# Nanobody designs against a gammaproteobacterial DNA transformation protein

Target, a DNA transformation protein from Gammaproteobacteria (possibly a single domain): MLHSLNEVDFTERVLQLIPGADRVQLRRMFGGVGLFEHNAMFAIAVNDQLYLKADATTRTEFERRGLERFHYDTNDQSLTLDFYHAPAEVFRHNRDMALWVNRARAAAFRGKTNAANH

Starting nanobody (VHH): QVQLQESGGGLEQPGGSLRLSCATSGVPVSKYVMGWYRQAPGKQRELVATFSRSGDAKYADFVEGRFTISRDNAKNTVYLQMNGLRPEDTAVYYCHAFRIDPETFKLLSYWGQGTQVTVSS

Predicted starting complex, target first:
């Protein structure tokens, strides 16, 4: 069984629509794929779903739309991360993918900056 | 090594047509996500069309049904048929191939050198 190809296929579909996909680094994590730029994770692709990094500045945009927060539970781990389901329009319109991904990149960068000040 | 070679650019009148070709070597085009991007002077490179490994095409909104991406696996070539050309389509057009290596999980990405498309105003 080639389970890694299924993860690869969805991640490639996401990357088709992301501006600057060349700059993205990939790591297996959280049962799927973490998408990183400059060592900051801005998205998670898992179970054919895309989750985008949020923070205090952007969280309301996701919550207003009723988008669910990412939860990762295993027998050994239970994590709630500041990532939210991407709105469906990101897969229908390249302009919407760009808007929401760039919002997620900015949130990820702000989080890196805050951690560095810590 | 993977190499991409674009051809088919040139000067055209508004409403005209061009067919861009991207010949690839090193690996089969069917193993890569293939794409066409464009960059006009002073602008960022932007997506025009992509073709998944399974053969699903996606287009930028500005294409508005005027362009068609296609793949010929036997010739190891990807095409962009451009109809209804407009002056705002003037740009350098780049072929792009990428895949995720399933063993190393690295993104492999390759660009052609570009071909100029100019649509007179």
């Amino acid at each position: 069984m080639l389970h890694s190809l299924n993860e690869v296929d969805f991640t490639e579909r996401v990357l088709q629509l992301i501006p600057g996909a060349d700059r993205v680094q990939l790591r297996r994590m959280f049962g799927g794929v973490g998408l990183f730029e400059h060592n900051a994770m801005f998205a998670i692709a898992v179970n054919d779903q895309l989750y985008l990094k949020a923070d205090a500045t952007t969280r309301t945009e996701f919550e207003r739309r009723g988008l669910e927060r990412f939860h990762y539970d295993t027998n050994d781990q239970s994590l709630t991360l500041d990532f939210y389901h991407a709105p469906a329009e990101v897969f229908r319109h390249n302009r919407d993918m760009a808007l929401w991904v760039n919002r997620a990149r900015a949130a990820a960068f702000r989080g890196k900056t805050n951690a560095a000040n810590h | 090594q993977v190499q991409l070679q674009e051809s088919g650019g040139g000067l055209e009148q508004p409403g005209g047509s061009l067919r861009l070709s991207c010949a690839t070597s090193g690996v089969p085009v069917s193993k890569y996500v293939m794409g066409w991007y464009r960059q006009a002077p002073g602008k960022q490179r932007e997506l025009v069309a992509t073709f998944s490994r399974s053969g699903d095409a996606k287009y930028a909104d500005f294409v508005e049904g005027r362009f068609t991406i296609s793949r010929d696996n036997a010739k190891n070539t990807v095409y962009l048929q451009m109809n209804g050309l407009r002056p705002e389509d003037t740009a350098v057009y780049y072929c792009h191939a990428f895949r995720i290596d399933p063993e190393t999980f690295k993104l492999l990405s390759y660009w052609g050198q570009g071909t100029q498309v100019t649509v007179s105003s």

The site lay mainly along the target helix bearing V8, D9, E12, L15 and Q16, and extended to target D22, the strand residues L26 and R28, and the region around N94. The nanobody met it with CDR1, CDR2, CDR3 and some framework residues. All structures and binding effects described here were computed, and none was measured.

Numbering is sequential along each chain, not an antibody scheme. Below, residues belong to the binder unless marked as the target's. Each design was made from, and compared with, the parent sequence, meaning the best one up to that point.

## 1. F98→L, S109→D

In CDR3, F98 rested against target E12, L15 and Q16, and S109 hydrogen-bonded to target D22. The predicted verdict on this variant was impaired binding. L98 no longer reached target Q16, D109 only grazed target D22, and framework W111 lost its hydrogen bond to that aspartate. Placing one carboxylate beside another may have disturbed this edge of the site.

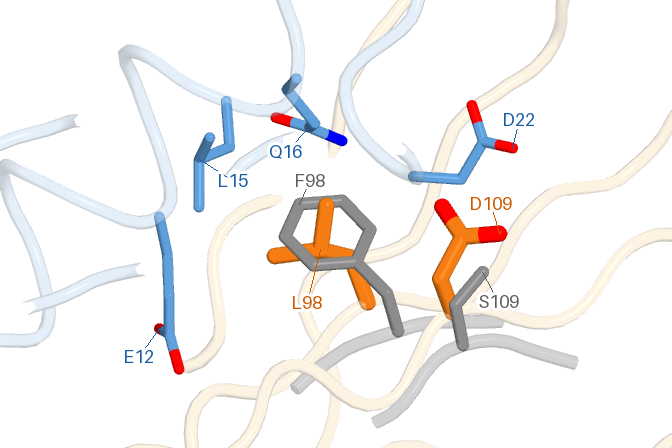
F98→L and S109→D with target E12, L15, Q16 and D22; in the close-ups, old side chains are gray, new ones orange and target residues blue. Each close-up shows one of several predicted models, with close polar atoms joined by dashes; only those that persist from model to model count as bonds in the text.

## 2. I100→M, F105→R, S109→M

In CDR3, I100 nestled among target V8, T11, E12, L15 and L26, F105 covered target L26, R27, R28 and V33, and S109 bonded to target D22. Following these mutations, the complex showed greatly impaired predicted binding. It could not be modelled reliably. One possible cause was putting a positive charge on a partly hydrophobic patch beside target R28.

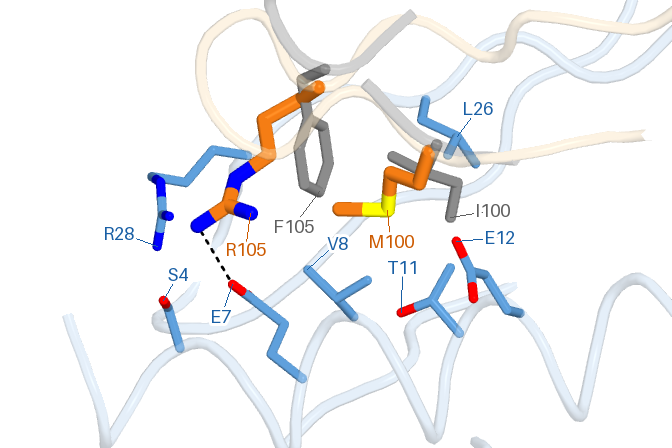
I100→M and F105→R with target V8, T11, E12, L26 and R28.

## 3. F98→L, L107→R, S109→W

F98 lay on the target helix, L107 brushed target L15, A21, D22 and V24, and S109 bonded to target D22. Incorporating the mutations was predicted to reduce affinity. R107 hydrogen-bonded to the backbone of target A21, D22 and V24, and W109 leaned on target A21. The new bonds apparently did not offset the loss of those from S109 and W111 to target D22.

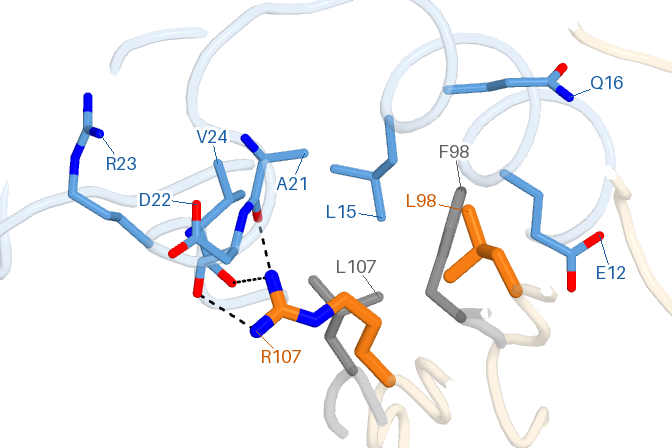
L107→R and F98→L with target E12, L15, Q16, A21, D22 and V24.

## 4. D56→E, R99→E, S109→L

D56 in CDR2 and R99 in CDR3 only skimmed target Q16 and E12, respectively, while S109 bonded to target D22. The mutations left a weaker binder in the prediction. L109 touched target D22 but could not hydrogen-bond to it, and W111 let go as well. I100 lost its backbone-mediated bond to target E12, perhaps because E99 brought negative charge near that glutamate.

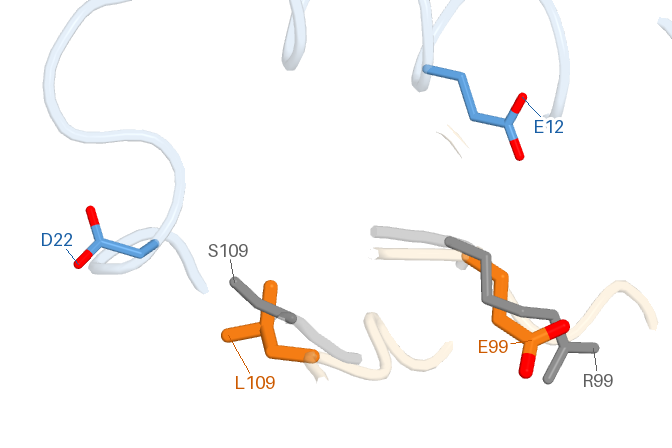
S109→L and R99→E with target E12 and D22.

## 5. F98→L, I100→L, S109→K

F98 and I100 both contacted target E12 and L15, and S109 bonded to target D22. In summary, this was a large predicted setback. No dependable binding geometry emerged. Leucine branches differently from isoleucine and may have fitted the patch around target V8 and L26 poorly, though the mutations were not separated.

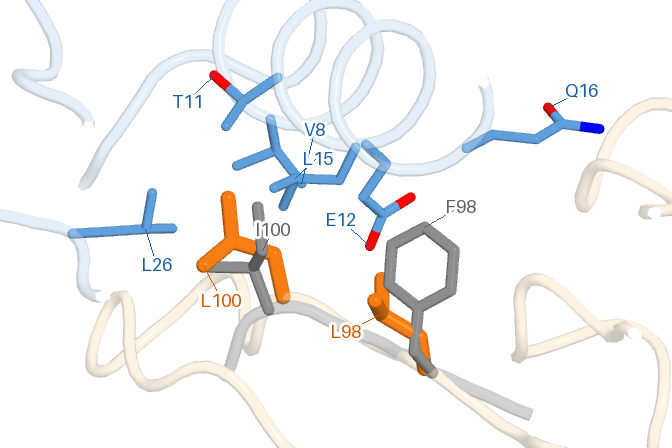
I100→L and F98→L with target V8, T11, E12, L15, Q16 and L26.

## 6. T50→D, F51→A, H96→F

In CDR2, T50 hydrogen-bonded to target Q16 and F51 made glancing contact with it, while H96 in CDR3 lay at the fringe of target D22. These mutations were expected to lower affinity sharply. The binder's placement became uncertain, so contacts offered no explanation. Removing the bulk of F51 may have weakened the support for CDR2.

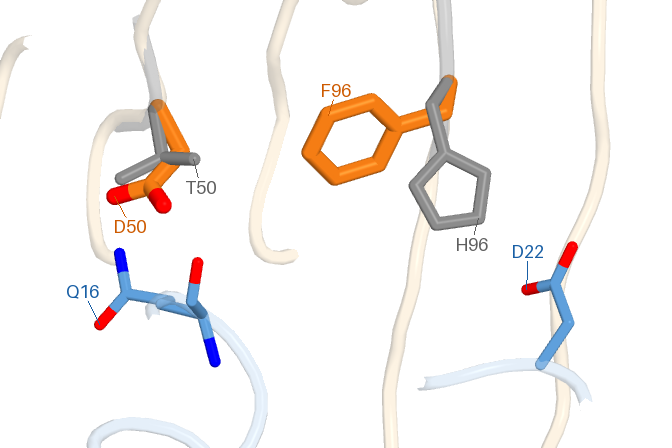
T50→D and H96→F, laid onto the parent's pose, with target Q16 and D22.

## 7. K31→R, V33→N, L107→I

In CDR1, K31 had no lasting target contact and V33 sat against target E12 and Q16. L107 only brushed the target around L15 and V24. The computed verdict was an improved binder, and this became the parent sequence.

N33 added a hydrogen bond to target E12, I107 settled onto target L15, V24 and L26, and R31 stayed unengaged. A backbone-mediated bond from M34 to target Q16 appeared as the bond from T50 disappeared. An amide facing polar residues and a closer hydrophobic fit could each have helped.

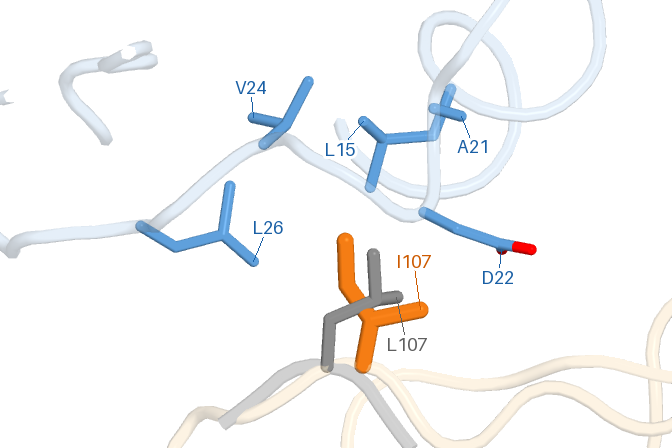
L107→I with target L15, A21, D22, V24 and L26.

## 8. I100→D

I100 filled the space among target V8, T11, E12, L15 and L26. Following this single mutation, modelled binding was severely impaired. No credible complex was obtained. Aspartate probably failed because it put a charge against hydrophobic side chains and next to the like charge of target E12.

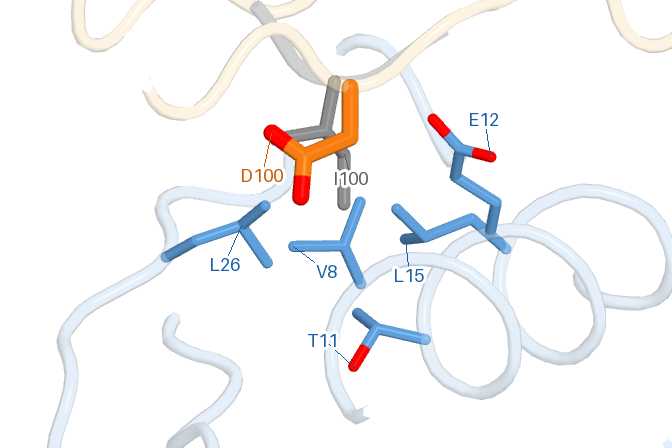
I100→D, laid onto the parent's pose, with target V8, T11, E12, L15 and L26.

## 9. F98→N

The F98 ring lay across target E12, L15 and Q16. Incorporating asparagine was predicted to boost affinity, and the mutation entered the parent sequence. N98 traded the ring's packing for a hydrogen bond to the backbone of target E12. In the framework, L47 replaced D61 as the partner of target N94. The ring was evidently dispensable, and a smaller side chain may have sat more easily against the helix.

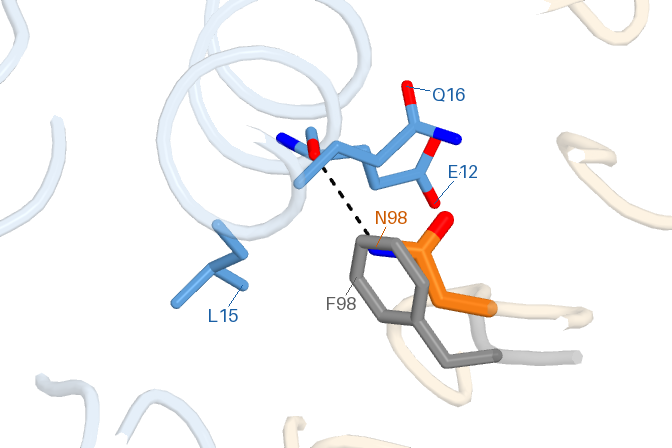
F98→N with target E12, L15 and Q16.

## 10. R53→N

R53 in CDR2 formed salt bridges with target D9 and E12. The mutation left a much weaker predicted binder. The model found no trustworthy pose. Short, neutral asparagine cannot pair charges with these carboxylates, so the salt bridges were probably an important anchor.

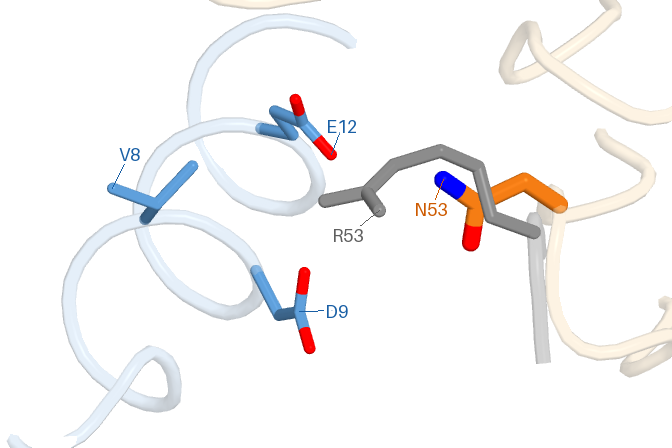
R53→N with target V8, D9 and E12.

## 11. N33→Q, K58→Y, I107→Y

N33 bonded to target E12, K58 in CDR2 lay against the like-charged target R13, and I107 covered target L15, V24 and L26. Taken together, the mutations were a predicted setback. Q33 bonded to the backbone of target E12 and R13, and Y58 reached target L17 and N94. Y107 shifted toward target A21, leaving V24 and L26, while N98 lost its hydrogen bond. Those losses may have outweighed the gains.

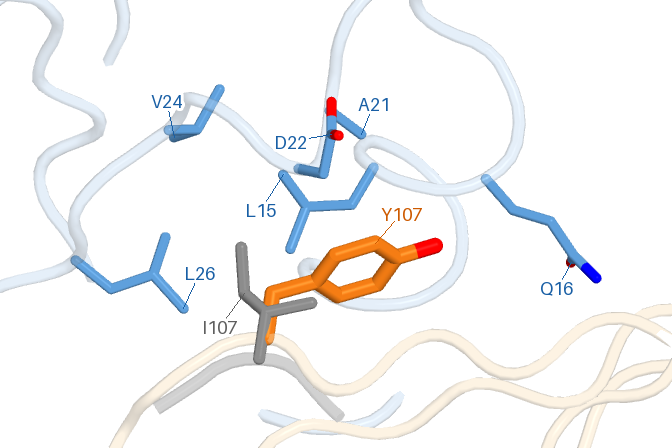
I107→Y with target L15, A21, V24 and L26.

## 12. N98→L, F105→M

N98 bonded to the backbone of target E12, and F105 covered target L26, R27, R28 and V33. The pair was expected to raise affinity, and both mutations joined the parent sequence.

L98 rested on target E12 and L15. M105 gave up target R27 but reached target V8, and P102 regained a backbone-mediated bond to target R28. Flexible aliphatic chains may have followed this surface more closely, although neither can be credited alone. The result suggested that L98 was not the main problem in designs 1, 3 and 5, which all also replaced S109.

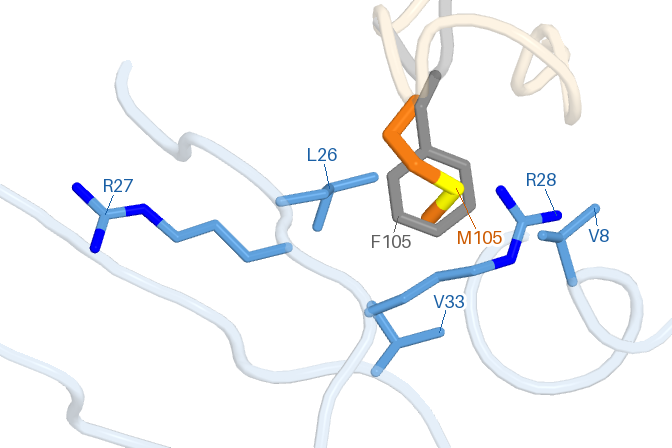
F105→M with target V8, L26, R27, R28 and V33.

## 13. N33→S, M34→N, I100→Y

N33 bonded to target E12 and touched target Q16, M34 had a backbone-mediated bond to the latter, and I100 occupied its hydrophobic patch. The predicted verdict was an impaired binder. S33 and N34 kept the hydrogen bonds, but Y100 lost target L15. R53 also parted from target D9, I107 from target V24 and W111 from target D22, as though the larger ring had nudged the binder out of position.

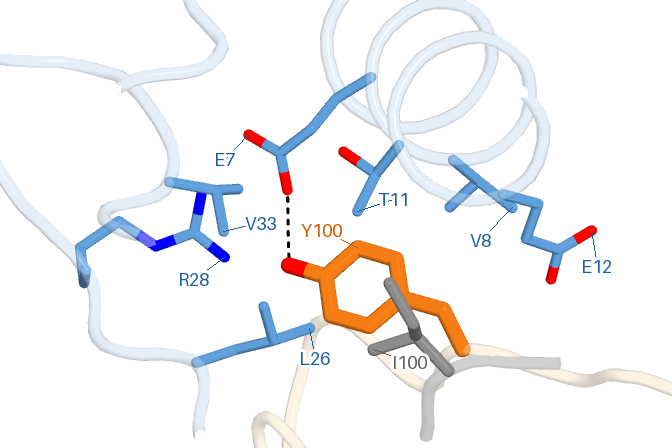
I100→Y with target V8, T11, E12, L26 and R28.

## 14. N33→F, M34→H

N33 and M34 tied CDR1 to target E12 and Q16, respectively. Following the mutations, computed binding was strongly impaired. F33 pressed against target E12, R13 and Q16 without a hydrogen bond, H34 hardly reached target Q16, and W111 released target D22. Bulky rings seemed poorly suited to this polar stretch of helix.

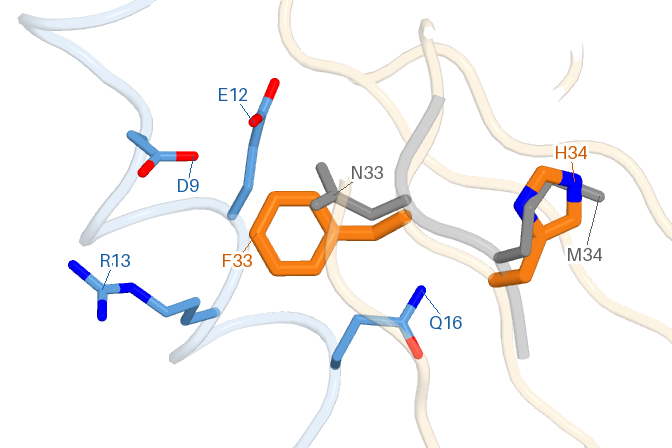
N33→F and M34→H with target D9, E12, R13 and Q16.

## 15. N33→S, P102→I, I107→R

N33 bonded to target E12, P102 in CDR3 to target R28 through backbone, and I107 lay on target L15, V24 and L26. Incorporating these mutations reduced predicted affinity. S33 switched to target Q16, I102 added contact with target S4, L5 and V8, and R107 bonded to the backbone of target A21, D22 and V24. The likely costs were the lost hydrophobic contacts at 107 and the broken links from R53 to target D9 and from S109 to target D22.

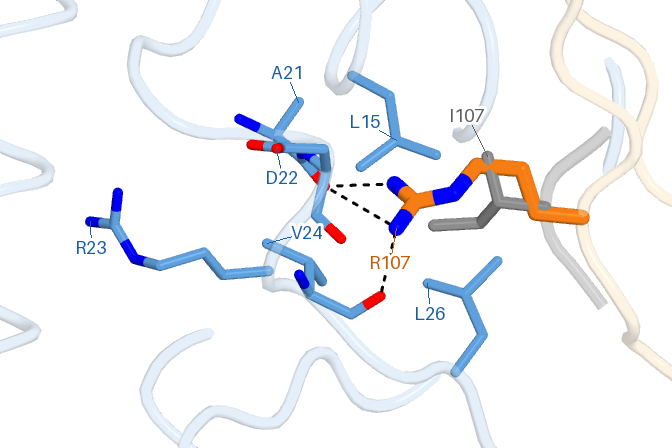
I107→R with target L15, A21, D22, V24 and L26.

## 16. K58→Y, R99→K

K58 sat near the like charge of target R13, and R99 skimmed target E12. The mutations left a roughly equally good binder in the prediction, and the parent sequence was retained. Y58 contacted target L17, R92 and N94 and bonded to the backbone of the last, while K99 remained peripheral. The contacts did not explain why this brought no gain.

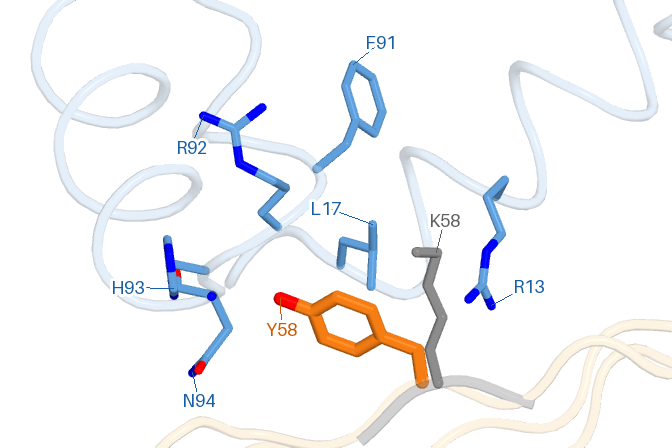
K58→Y with target R13, L17, R92 and N94.

## 17. G35→N, R53→K, P102→A

G35 in CDR1 grazed target Q16, R53 paired with target D9 and E12, and P102 bonded to target R28. Overall, the computed change was about neutral, and it was not carried forward. K53 preserved the salt bridges and A102 the backbone-mediated bond. N35 gained a hydrogen bond to target Q16 as framework Y37 lost one. A long, positive side chain thus appeared sufficient at 53.

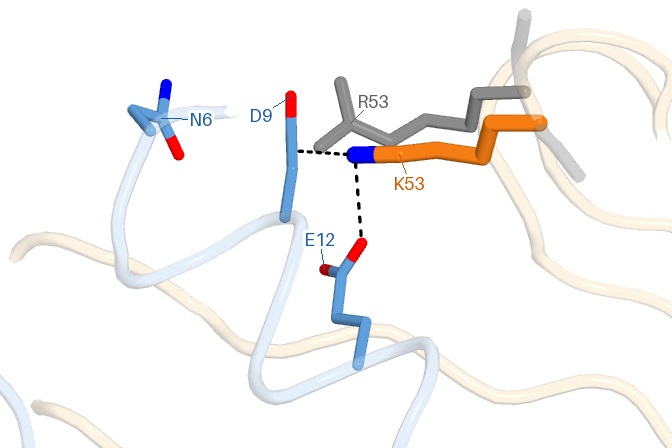
R53→K with target N6, D9 and E12.

## 18. R53→Y, M105→A, I107→W

R53 paired with target D9 and E12, M105 spanned target V8, L26, R28 and V33, and I107 covered target L15, V24 and L26. The mutations were expected to lower affinity greatly. The complex had no reliable arrangement. Losing the charge at 53, shrinking 105 and crowding 107 were all plausible causes.

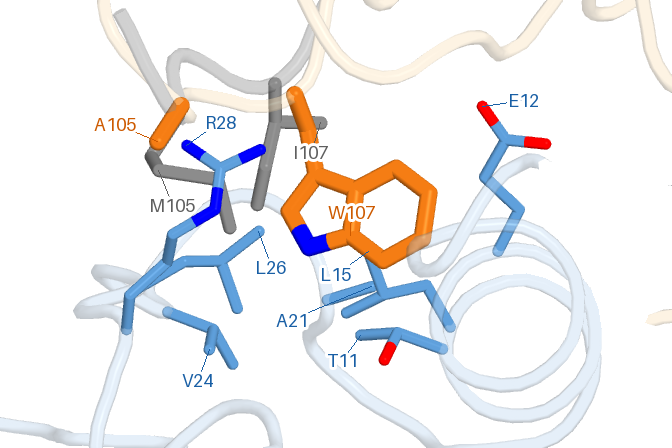
I107→W and M105→A, laid onto the parent's pose, with target E12, L15, V24, L26 and R28.

## The resulting design

Design 12 was the best overall, with a confidently modelled interface and far better predicted binding than the start. It carried K31→R, V33→N, F98→L, F105→M and L107→I.

Final sequence: QVQLQESGGGLEQPGGSLRLSCATSGVPVSRYNMGWYRQAPGKQRELVATFSRSGDAKYADFVEGRFTISRDNAKNTVYLQMNGLRPEDTAVYYCHALRIDPETMKILSYWGQGTQVTVSS

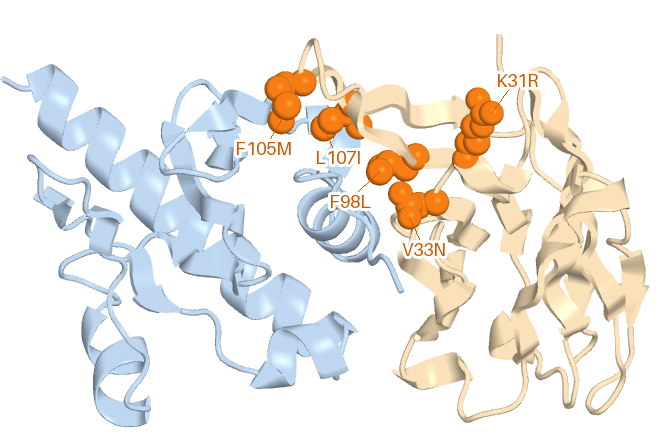
The final complex, with the target in pale blue, the binder in pale orange and side chains differing from the start as orange spheres.

## What the target wants

The predictions favored moderately sized aliphatic side chains in CDR3. I100 was central, and L98, M105 and I107 extended the coverage of target V8, L15, V24 and L26. Position 98 also did well with asparagine. Around this core, they favored a long positive residue at 53 for target D9 and E12, asparagine at 33 for target E12 and Q16, and S109 with W111 for target D22. Positions 58, 99 and 102 appeared more tolerant.

The clearest predicted liabilities, each tested alone, were aspartate at 100 and loss of the charged side chain at 53. Evidence from combined mutations also argued against other replacements of I100 or S109, rings at 33 and 34, and arginine or aromatics at 107. New hydrogen bonds were generally not favored when they came at the expense of the hydrophobic core or the salt bridges.